# A nanobody against a DUF1831 protein from Lactobacillaceae

The binder, a nanobody, covered a patch of β-strands and adjoining loops on a DUF1831 domain-containing protein from Lactobacillaceae. This surface was largely polar, rich in asparagine and lysine, with a few hydrophobic side chains among them.

Target sequence: MAHLTDQVTGDEQKYTLSPNIKKYSLKDVGFVETNNGNFLFDRPIGDSPYDAKFKLKISIAKDLDKLKMSVTDMTGMTDINISKLKDTDAMIELYQYILDDFIKREILVKN

Starting nanobody: QVQLVESGGGLVQPGRSLRLSCAASGYTLSIADVAWYRQAPGKQRELVASISSDGITNYADSVKGRFTISRDNGKNTVYLQMNSLKPEDTAVYYCNVEFPFYWGQGTQVTVSS

Numbering is sequential along each chain and follows no antibody scheme. All structures and binding effects described here were computed, not observed in experiments.

At the start, the binder's CDR1 and CDR2 faced the target's Asn35, Asn36, Asn38 and Lys62, CDR3 lay against the strands, and framework residues met the target's Met77. Each design was compared with its parent, the best design up to then, and substitutions were carried forward only when they improved on it.

## Design 1

CDR3 received phenylalanine 99 to tryptophan and proline 100 to lysine. Phe99 had lain across the target's Ser59 to Ala61 and Lys66 to Lys68, and Pro100 against its Lys68. With both in place, the binder was predicted to fall far below the parent. No reliable pose emerged. The indole may have been too large, or the new lysine repelled by the target's lysines.

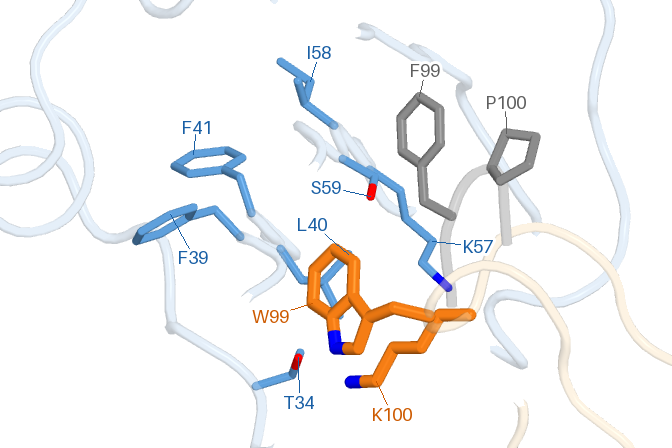
Phenylalanine 99 to tryptophan and proline 100 to lysine, laid onto the parent's pose near target Leu40, Lys57 and Ser59, with old side chains gray, new ones orange and target residues blue. Dashes in these pictures mark polar contacts in a single prediction; the description keeps to bonds found in a majority of the models.

## Design 2

Aspartate 33 to tyrosine in CDR1 came with serine 53 to aspartate in CDR2. Asp33 had touched the target's Asn36, hydrogen-bonded to its Asn38 and formed a salt bridge with its Lys62, to which Ser53 also hydrogen-bonded. The predicted effect on binding was unfavorable, and the pose became uncertain. A carboxylate at 53 apparently could not make up for the one removed.

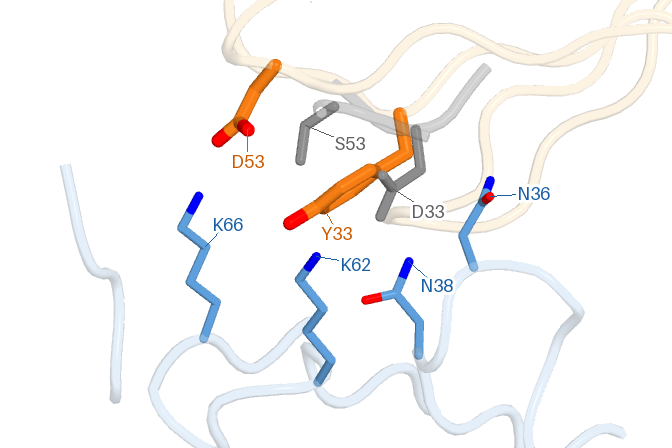
Aspartate 33 to tyrosine and serine 53 to aspartate, with target Asn36, Asn38 and Lys62.

## Design 3

CDR2 took serine 50 to lysine and asparagine 58 to tyrosine. Ser50 had grazed the target's Asn35 and Asn36, while Asn58 rested on that Asn35. Taken together, these appeared to disfavor predicted binding. The binder could not be placed with confidence, perhaps because the larger side chains crowded the asparagine loop.

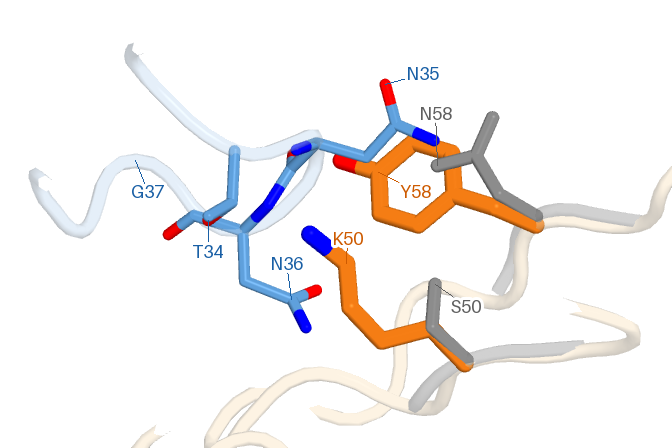
Serine 50 to lysine and asparagine 58 to tyrosine, laid onto the parent's pose beside target Asn35 and Asn36.

## Design 4

Aspartate 33 to glutamine altered only the residue linking the target's Asn38 and Lys62. With glutamine there, the binder was predicted to underperform the parent badly, and had no dependable pose. The amide is longer and uncharged, so either the lost salt bridge or the changed reach could have been responsible.

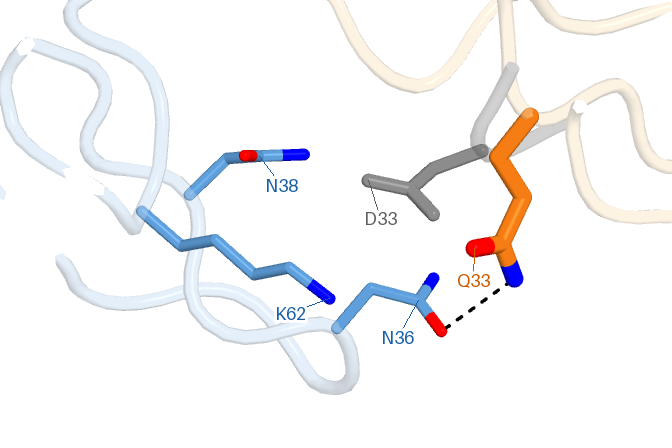
Aspartate 33 to glutamine, with target Asn36, Asn38 and Lys62.

## Design 5

Phenylalanine 99 to tyrosine added a hydroxyl to the ring lying between the target's Ala61 and Lys68. The computed effect was favorable, and this became the parent. Tyr99 kept most of the packing and hydrogen-bonded to the backbone of the target's Leu67, a plausible source of the gain. The binder's Glu98 also gained a backbone hydrogen bond to target Ser59, although its Arg45 and Ser53 lost their hydrogen bonds.

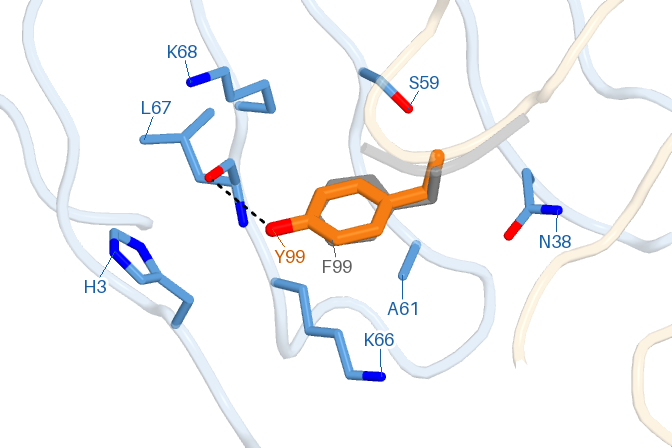
Phenylalanine 99 to tyrosine, with target Ser59, Ala61, Lys66, Leu67 and Lys68.

## Design 6

Serine 52 to threonine changed a CDR2 residue that now only brushed the target's Asn36. On its own, it was predicted to disfavor binding strongly, leaving no credible pose. So light a contact did not explain the loss, though a β-branched side chain may have disturbed the loop.

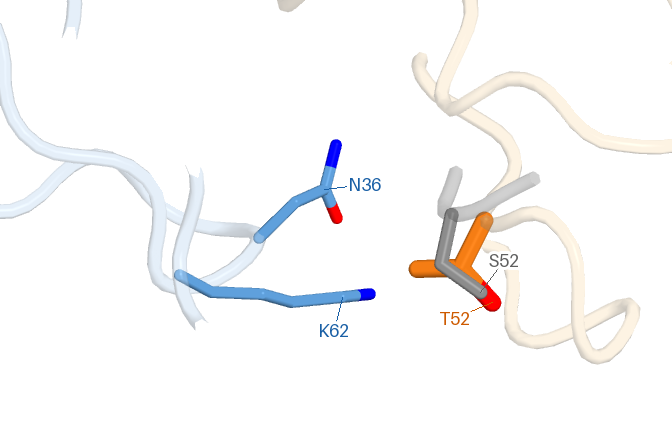
Serine 52 to threonine, with target Asn36 and Lys62.

## Design 7

Aspartate 33 to glutamate lengthened the binder's partner for the target's Asn38 and Lys62 while keeping its charge. The modelled binder did far worse than the parent and found no settled pose. Together with the glutamine result, this suggested that the carboxylate had to sit at aspartate's shorter reach.

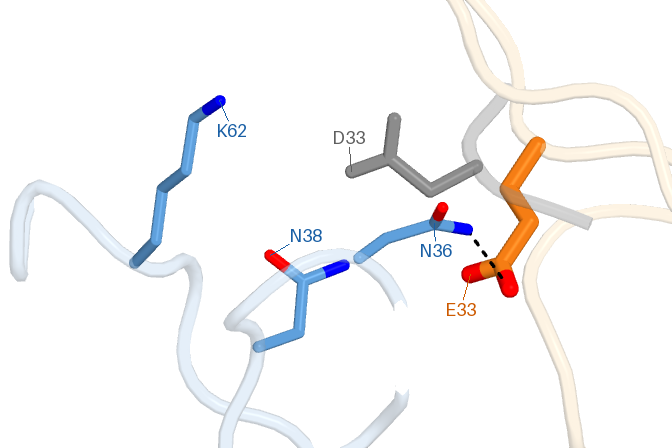
Aspartate 33 to glutamate, with target Asn36, Asn38 and Lys62.

## Design 8

Valine 34 to isoleucine in CDR1 accompanied asparagine 58 to aspartate in CDR2. Val34 had skimmed the target's Asn36, and Asn58 had packed against its Asn35. The predicted effect was unfavorable. Ile34 remained marginal, Asp58 kept only faint contact with Asn35, and the binder's Glu98 lost its backbone bond to target Ser59. Either loss could have mattered.

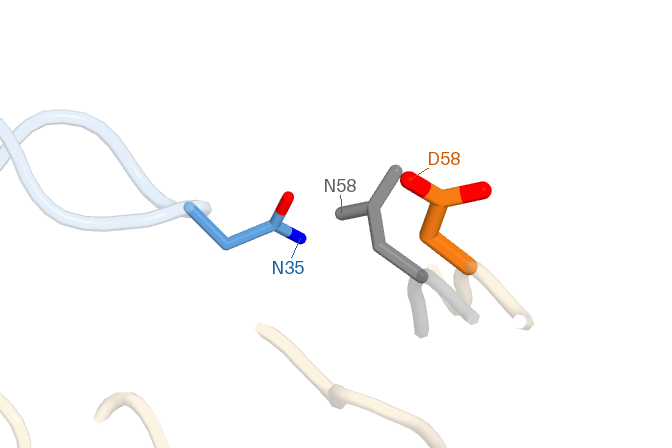
Asparagine 58 to aspartate, with target Asn35.

## Design 9

Serine 53 to glycine was paired with tyrosine 102 to arginine in CDR3. The old residues had made glancing contact with the target's Lys62 and Lys68, respectively. Together they were predicted to weaken binding greatly, and the pose was unresolved. Glycine may have loosened CDR2, or arginine brought unwelcome positive charge near the target's lysines.

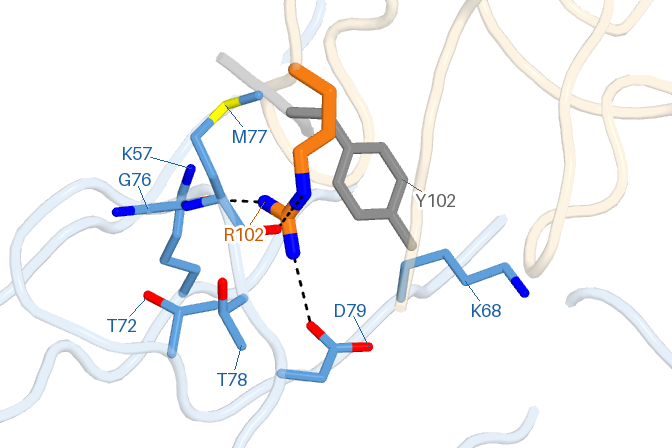
Tyrosine 102 to arginine, with target Lys57, Lys68 and Met77.

## Design 10

Glutamate 98 to tyrosine replaced the CDR3 side chain that hydrogen-bonded to the target's Thr34, Asn36 and Asn38. With tyrosine, predicted binding fell far short of the parent's, and no trustworthy pose remained. A carboxylate can accept hydrogen bonds from several directions, which a bulky phenol probably could not reproduce here.

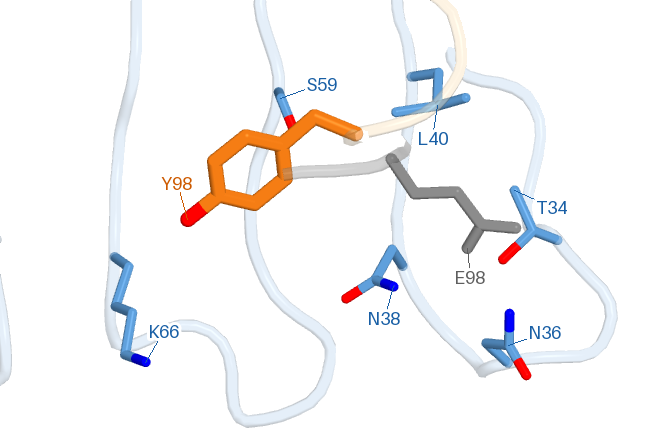
Glutamate 98 to tyrosine, laid onto the parent's pose near target Thr34, Asn36 and Asn38.

## Design 11

Valine 34 to leucine enlarged a residue at the fringe of the target's Asn36. The computed effect was essentially null, and the parent was kept. Leu34 stayed peripheral. The binder's Tyr99 lost its hydrogen bond to target Leu67 at no evident cost, a caution against resting too much on that bond.

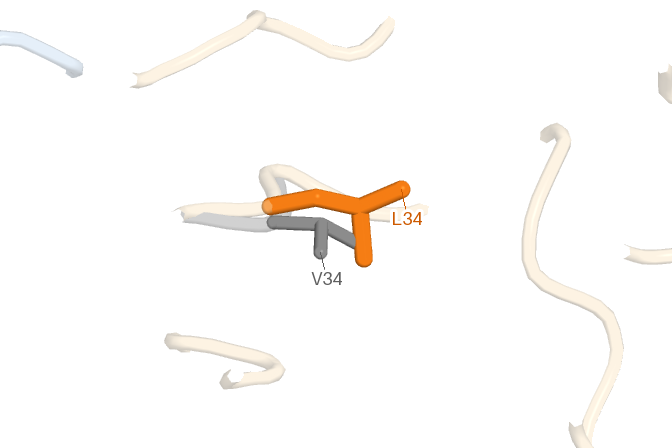
Valine 34 to leucine, with no target residue close enough to draw.

## Design 12

Proline 100 to tyrosine changed the residue lying against the target's Lys68. Taken alone, it was predicted to disfavor binding heavily, with no convincing pose. Proline restricts the backbone and may have held CDR3 in shape, which would also fit the result with lysine in design 1.

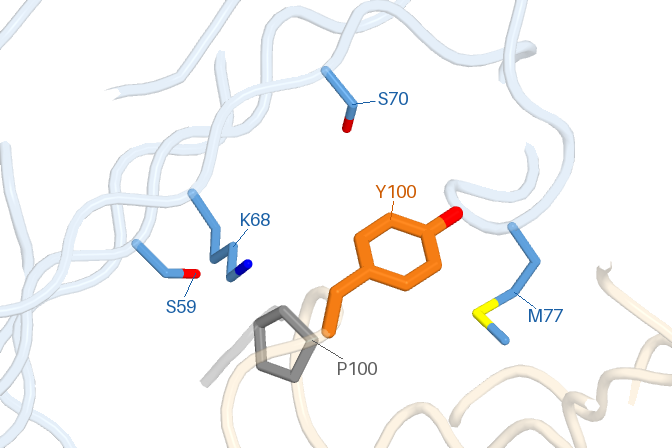
Proline 100 to tyrosine, with target Ser59, Lys68, Ser70 and Met77.

## Design 13

Serine 50 to glycine and serine 53 to asparagine altered light contacts with the target's asparagine loop and Lys62, respectively. With both in place, the binder was predicted to match the parent, which was retained. Both positions stayed marginal. New hydrogen bonds from the binder's Val34 backbone to target Asn36, and from its Asn58 to target Asn35, brought no apparent net benefit.

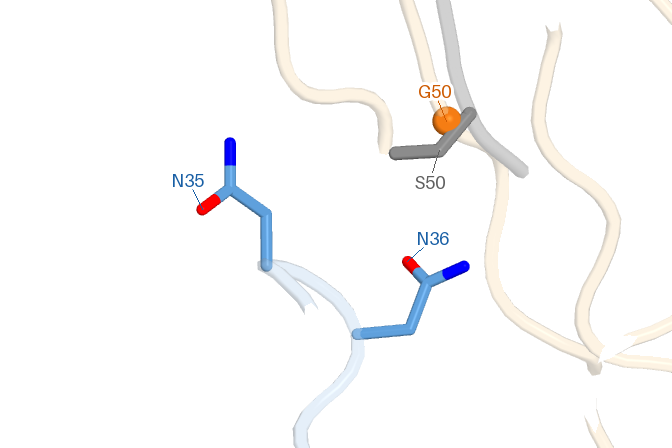
Serine 50 to glycine, with target Asn35 and Asn36.

## Design 14

Tyrosine 99 to phenylalanine came with phenylalanine 101 to arginine. Tyr99 had bonded to the backbone of the target's Leu67, and Phe101 had covered its Leu40, Asp42, Lys57 and Ser59. The predicted effect was severely unfavorable, and the pose was in doubt. Since the starting design had docked with Phe99, arginine beside the target's Lys57 was the likelier cause.

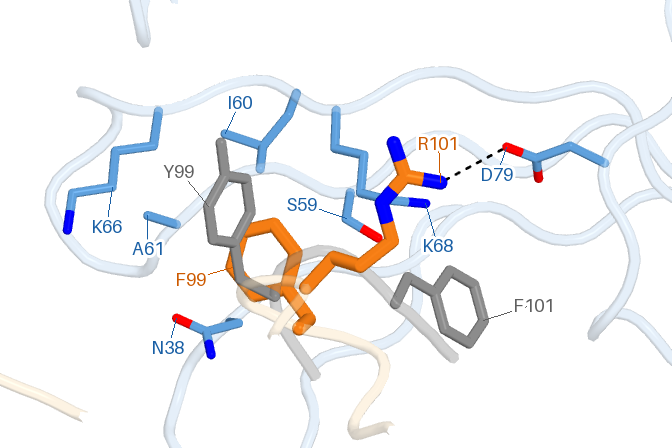
Tyrosine 99 to phenylalanine and phenylalanine 101 to arginine, with target Ser59, Ala61, Lys66 and Lys68.

## Design 15

Glutamate 98 to histidine and proline 100 to tyrosine replaced the partners of the target's Thr34, Asn36 and Asn38 and of its Lys68. As a pair, they were computed to disfavor binding sharply, and gave no clear pose. Tyr100 alone had done as much, so little could be learned about histidine.

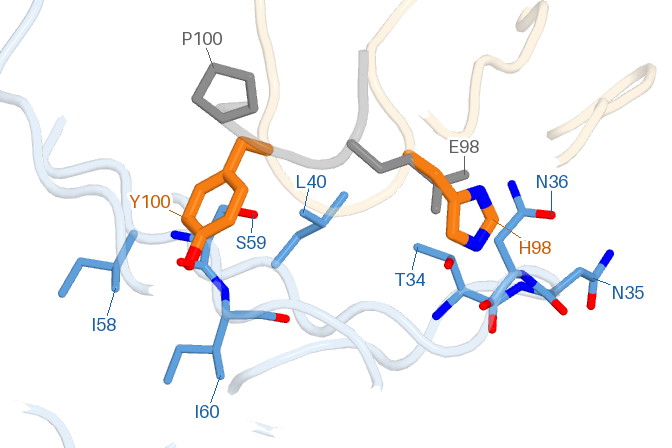
Glutamate 98 to histidine and proline 100 to tyrosine, laid onto the parent's pose near target Thr34, Asn36, Leu40 and Ser59.

## Design 16

Isoleucine 31 to aspartate in CDR1 joined phenylalanine 101 to leucine. Ile31 had no persistent target contact, while Phe101 packed around the target's Leu40 and made a backbone hydrogen bond to its Lys57. This binder was predicted to outbind the parent, and both substitutions were carried forward.

Asp31 stayed clear of the target. Leu101 kept most of the packing and added a backbone hydrogen bond to target Ser59, while the binder's Trp103 bonded to target Asp42 and its Gln3 reached target Met77. The smaller leucine may have let CDR3 settle closer to the strands, though an electrostatic contribution from Asp31 could not be excluded.

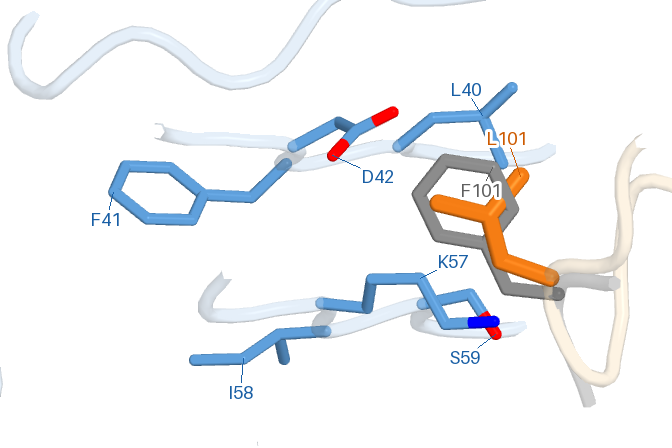
Phenylalanine 101 to leucine, with target Leu40, Asp42, Lys57 and Ser59.

## Design 17

Serine 50 to asparagine was combined with tyrosine 99 to phenylalanine. Ser50 had lightly touched the target's Asn35 and Asn36, and Tyr99 had hydrogen-bonded to its Leu67 backbone. The modelled effect was unfavorable. Asn50 packed against target Asn36, and Phe99 kept the ring's packing without the bond. This fitted the earlier preference for tyrosine over phenylalanine, although Asn50 may have contributed.

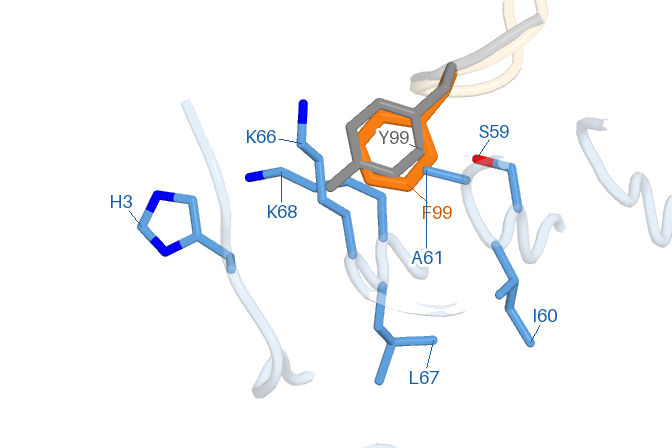
Tyrosine 99 to phenylalanine, with target Ser59, Ala61, Lys66, Leu67 and Lys68.

## Design 18

Isoleucine 51 to threonine in CDR2 accompanied glutamate 98 to isoleucine. Ile51 had just brushed the target's Asn36, whereas Glu98 hydrogen-bonded to its Thr34, Asn36 and Asn38. Jointly, they were predicted to impair binding severely, and no firm pose was found. Isoleucine's side chain cannot make those bonds, so position 98 was the stronger suspect.

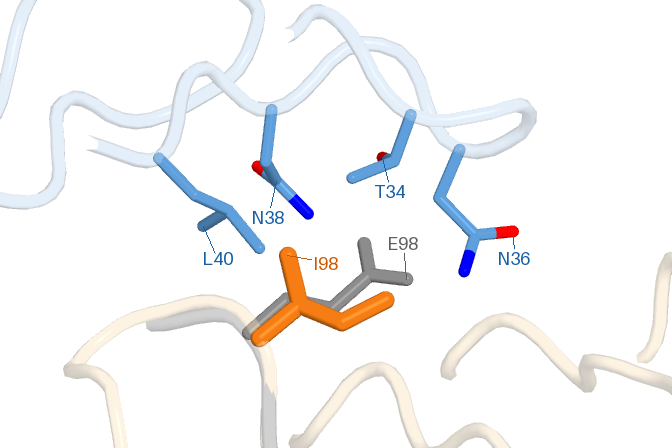
Glutamate 98 to isoleucine, laid onto the parent's pose near target Thr34, Asn36, Asn38 and Leu40.

## Design 19

Isoleucine 51 to leucine came with tyrosine 99 to alanine. Ile51 had been at the edge of the target's Asn36, while Tyr99 spanned its Ser59 to Ala61 and Lys66 to Lys68. With both in place, the binder was predicted to outbind the parent by a wide margin, and both were kept.

The pose shifted. Leu51 had no lasting target contact, and Ala99 nestled against the target's Asn38 and Ala61. The binder's Tyr27 now met target His3 and Lys66, and its Arg45 regained a hydrogen bond to the backbone of target Thr75. Tyrosine had suited the earlier pose, but removing the ring may have allowed a better seating altogether. Leu51's share remained unknown.

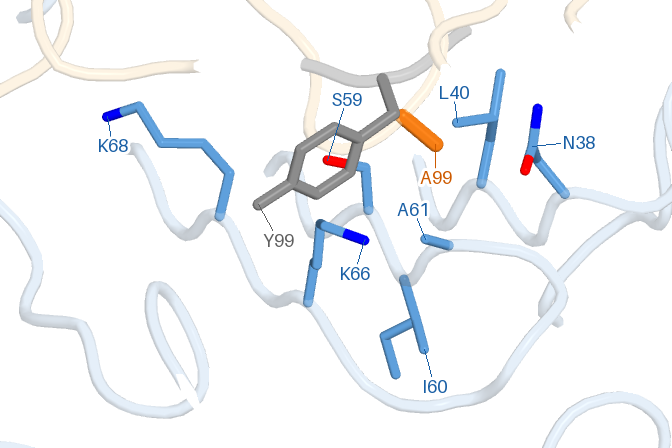
Tyrosine 99 to alanine, with target Asn38, Ser59, Ala61, Lys66 and Lys68.

## What the target wants from a binder

Design 19 was the best overall, with a confidently modelled interface and predicted binding far better than at the start. It differed from the starting nanobody by Asp31, Leu51, Ala99 and Leu101.

Final nanobody: QVQLVESGGGLVQPGRSLRLSCAASGYTLSDADVAWYRQAPGKQRELVASLSSDGITNYADSVKGRFTISRDNGKNTVYLQMNSLKPEDTAVYYCNVEAPLYWGQGTQVTVSS

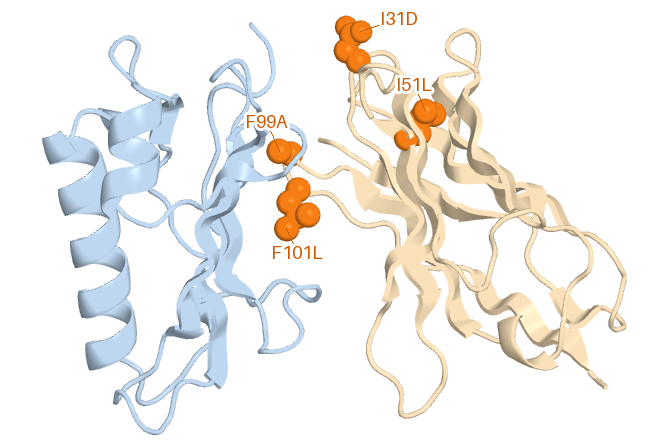
The final complex, with the target pale blue, the binder pale orange and side chains that differ from the start as orange spheres.

The predictions favored two precisely placed carboxylates on the binder: Asp33 between the target's Asn38 and Lys62, and Glu98 among its Thr34, Asn36 and Asn38. Every design replacing either fared worse, even with glutamate at 33.

In the rest of CDR3, they favored a small residue at 99 (tested only alongside Leu51), proline at 100 against target Lys66 and Lys68, and leucine at 101 (tested only alongside Asp31), with its backbone bonded to target Ser59. Around this core, the binder's Tyr27 met target His3 and Lys66, its Ser53 bonded to target Lys62, its Tyr102 lay on target Lys68, and its Arg45, Tyr94 and Trp103 gathered around target Met77.

The predictions argued against threonine at binder position 52 and tyrosine at 100. Less certainly, since each came with another substitution, they discouraged bulky residues facing the asparagine loop and new positive charges in CDR3 near this lysine-rich surface.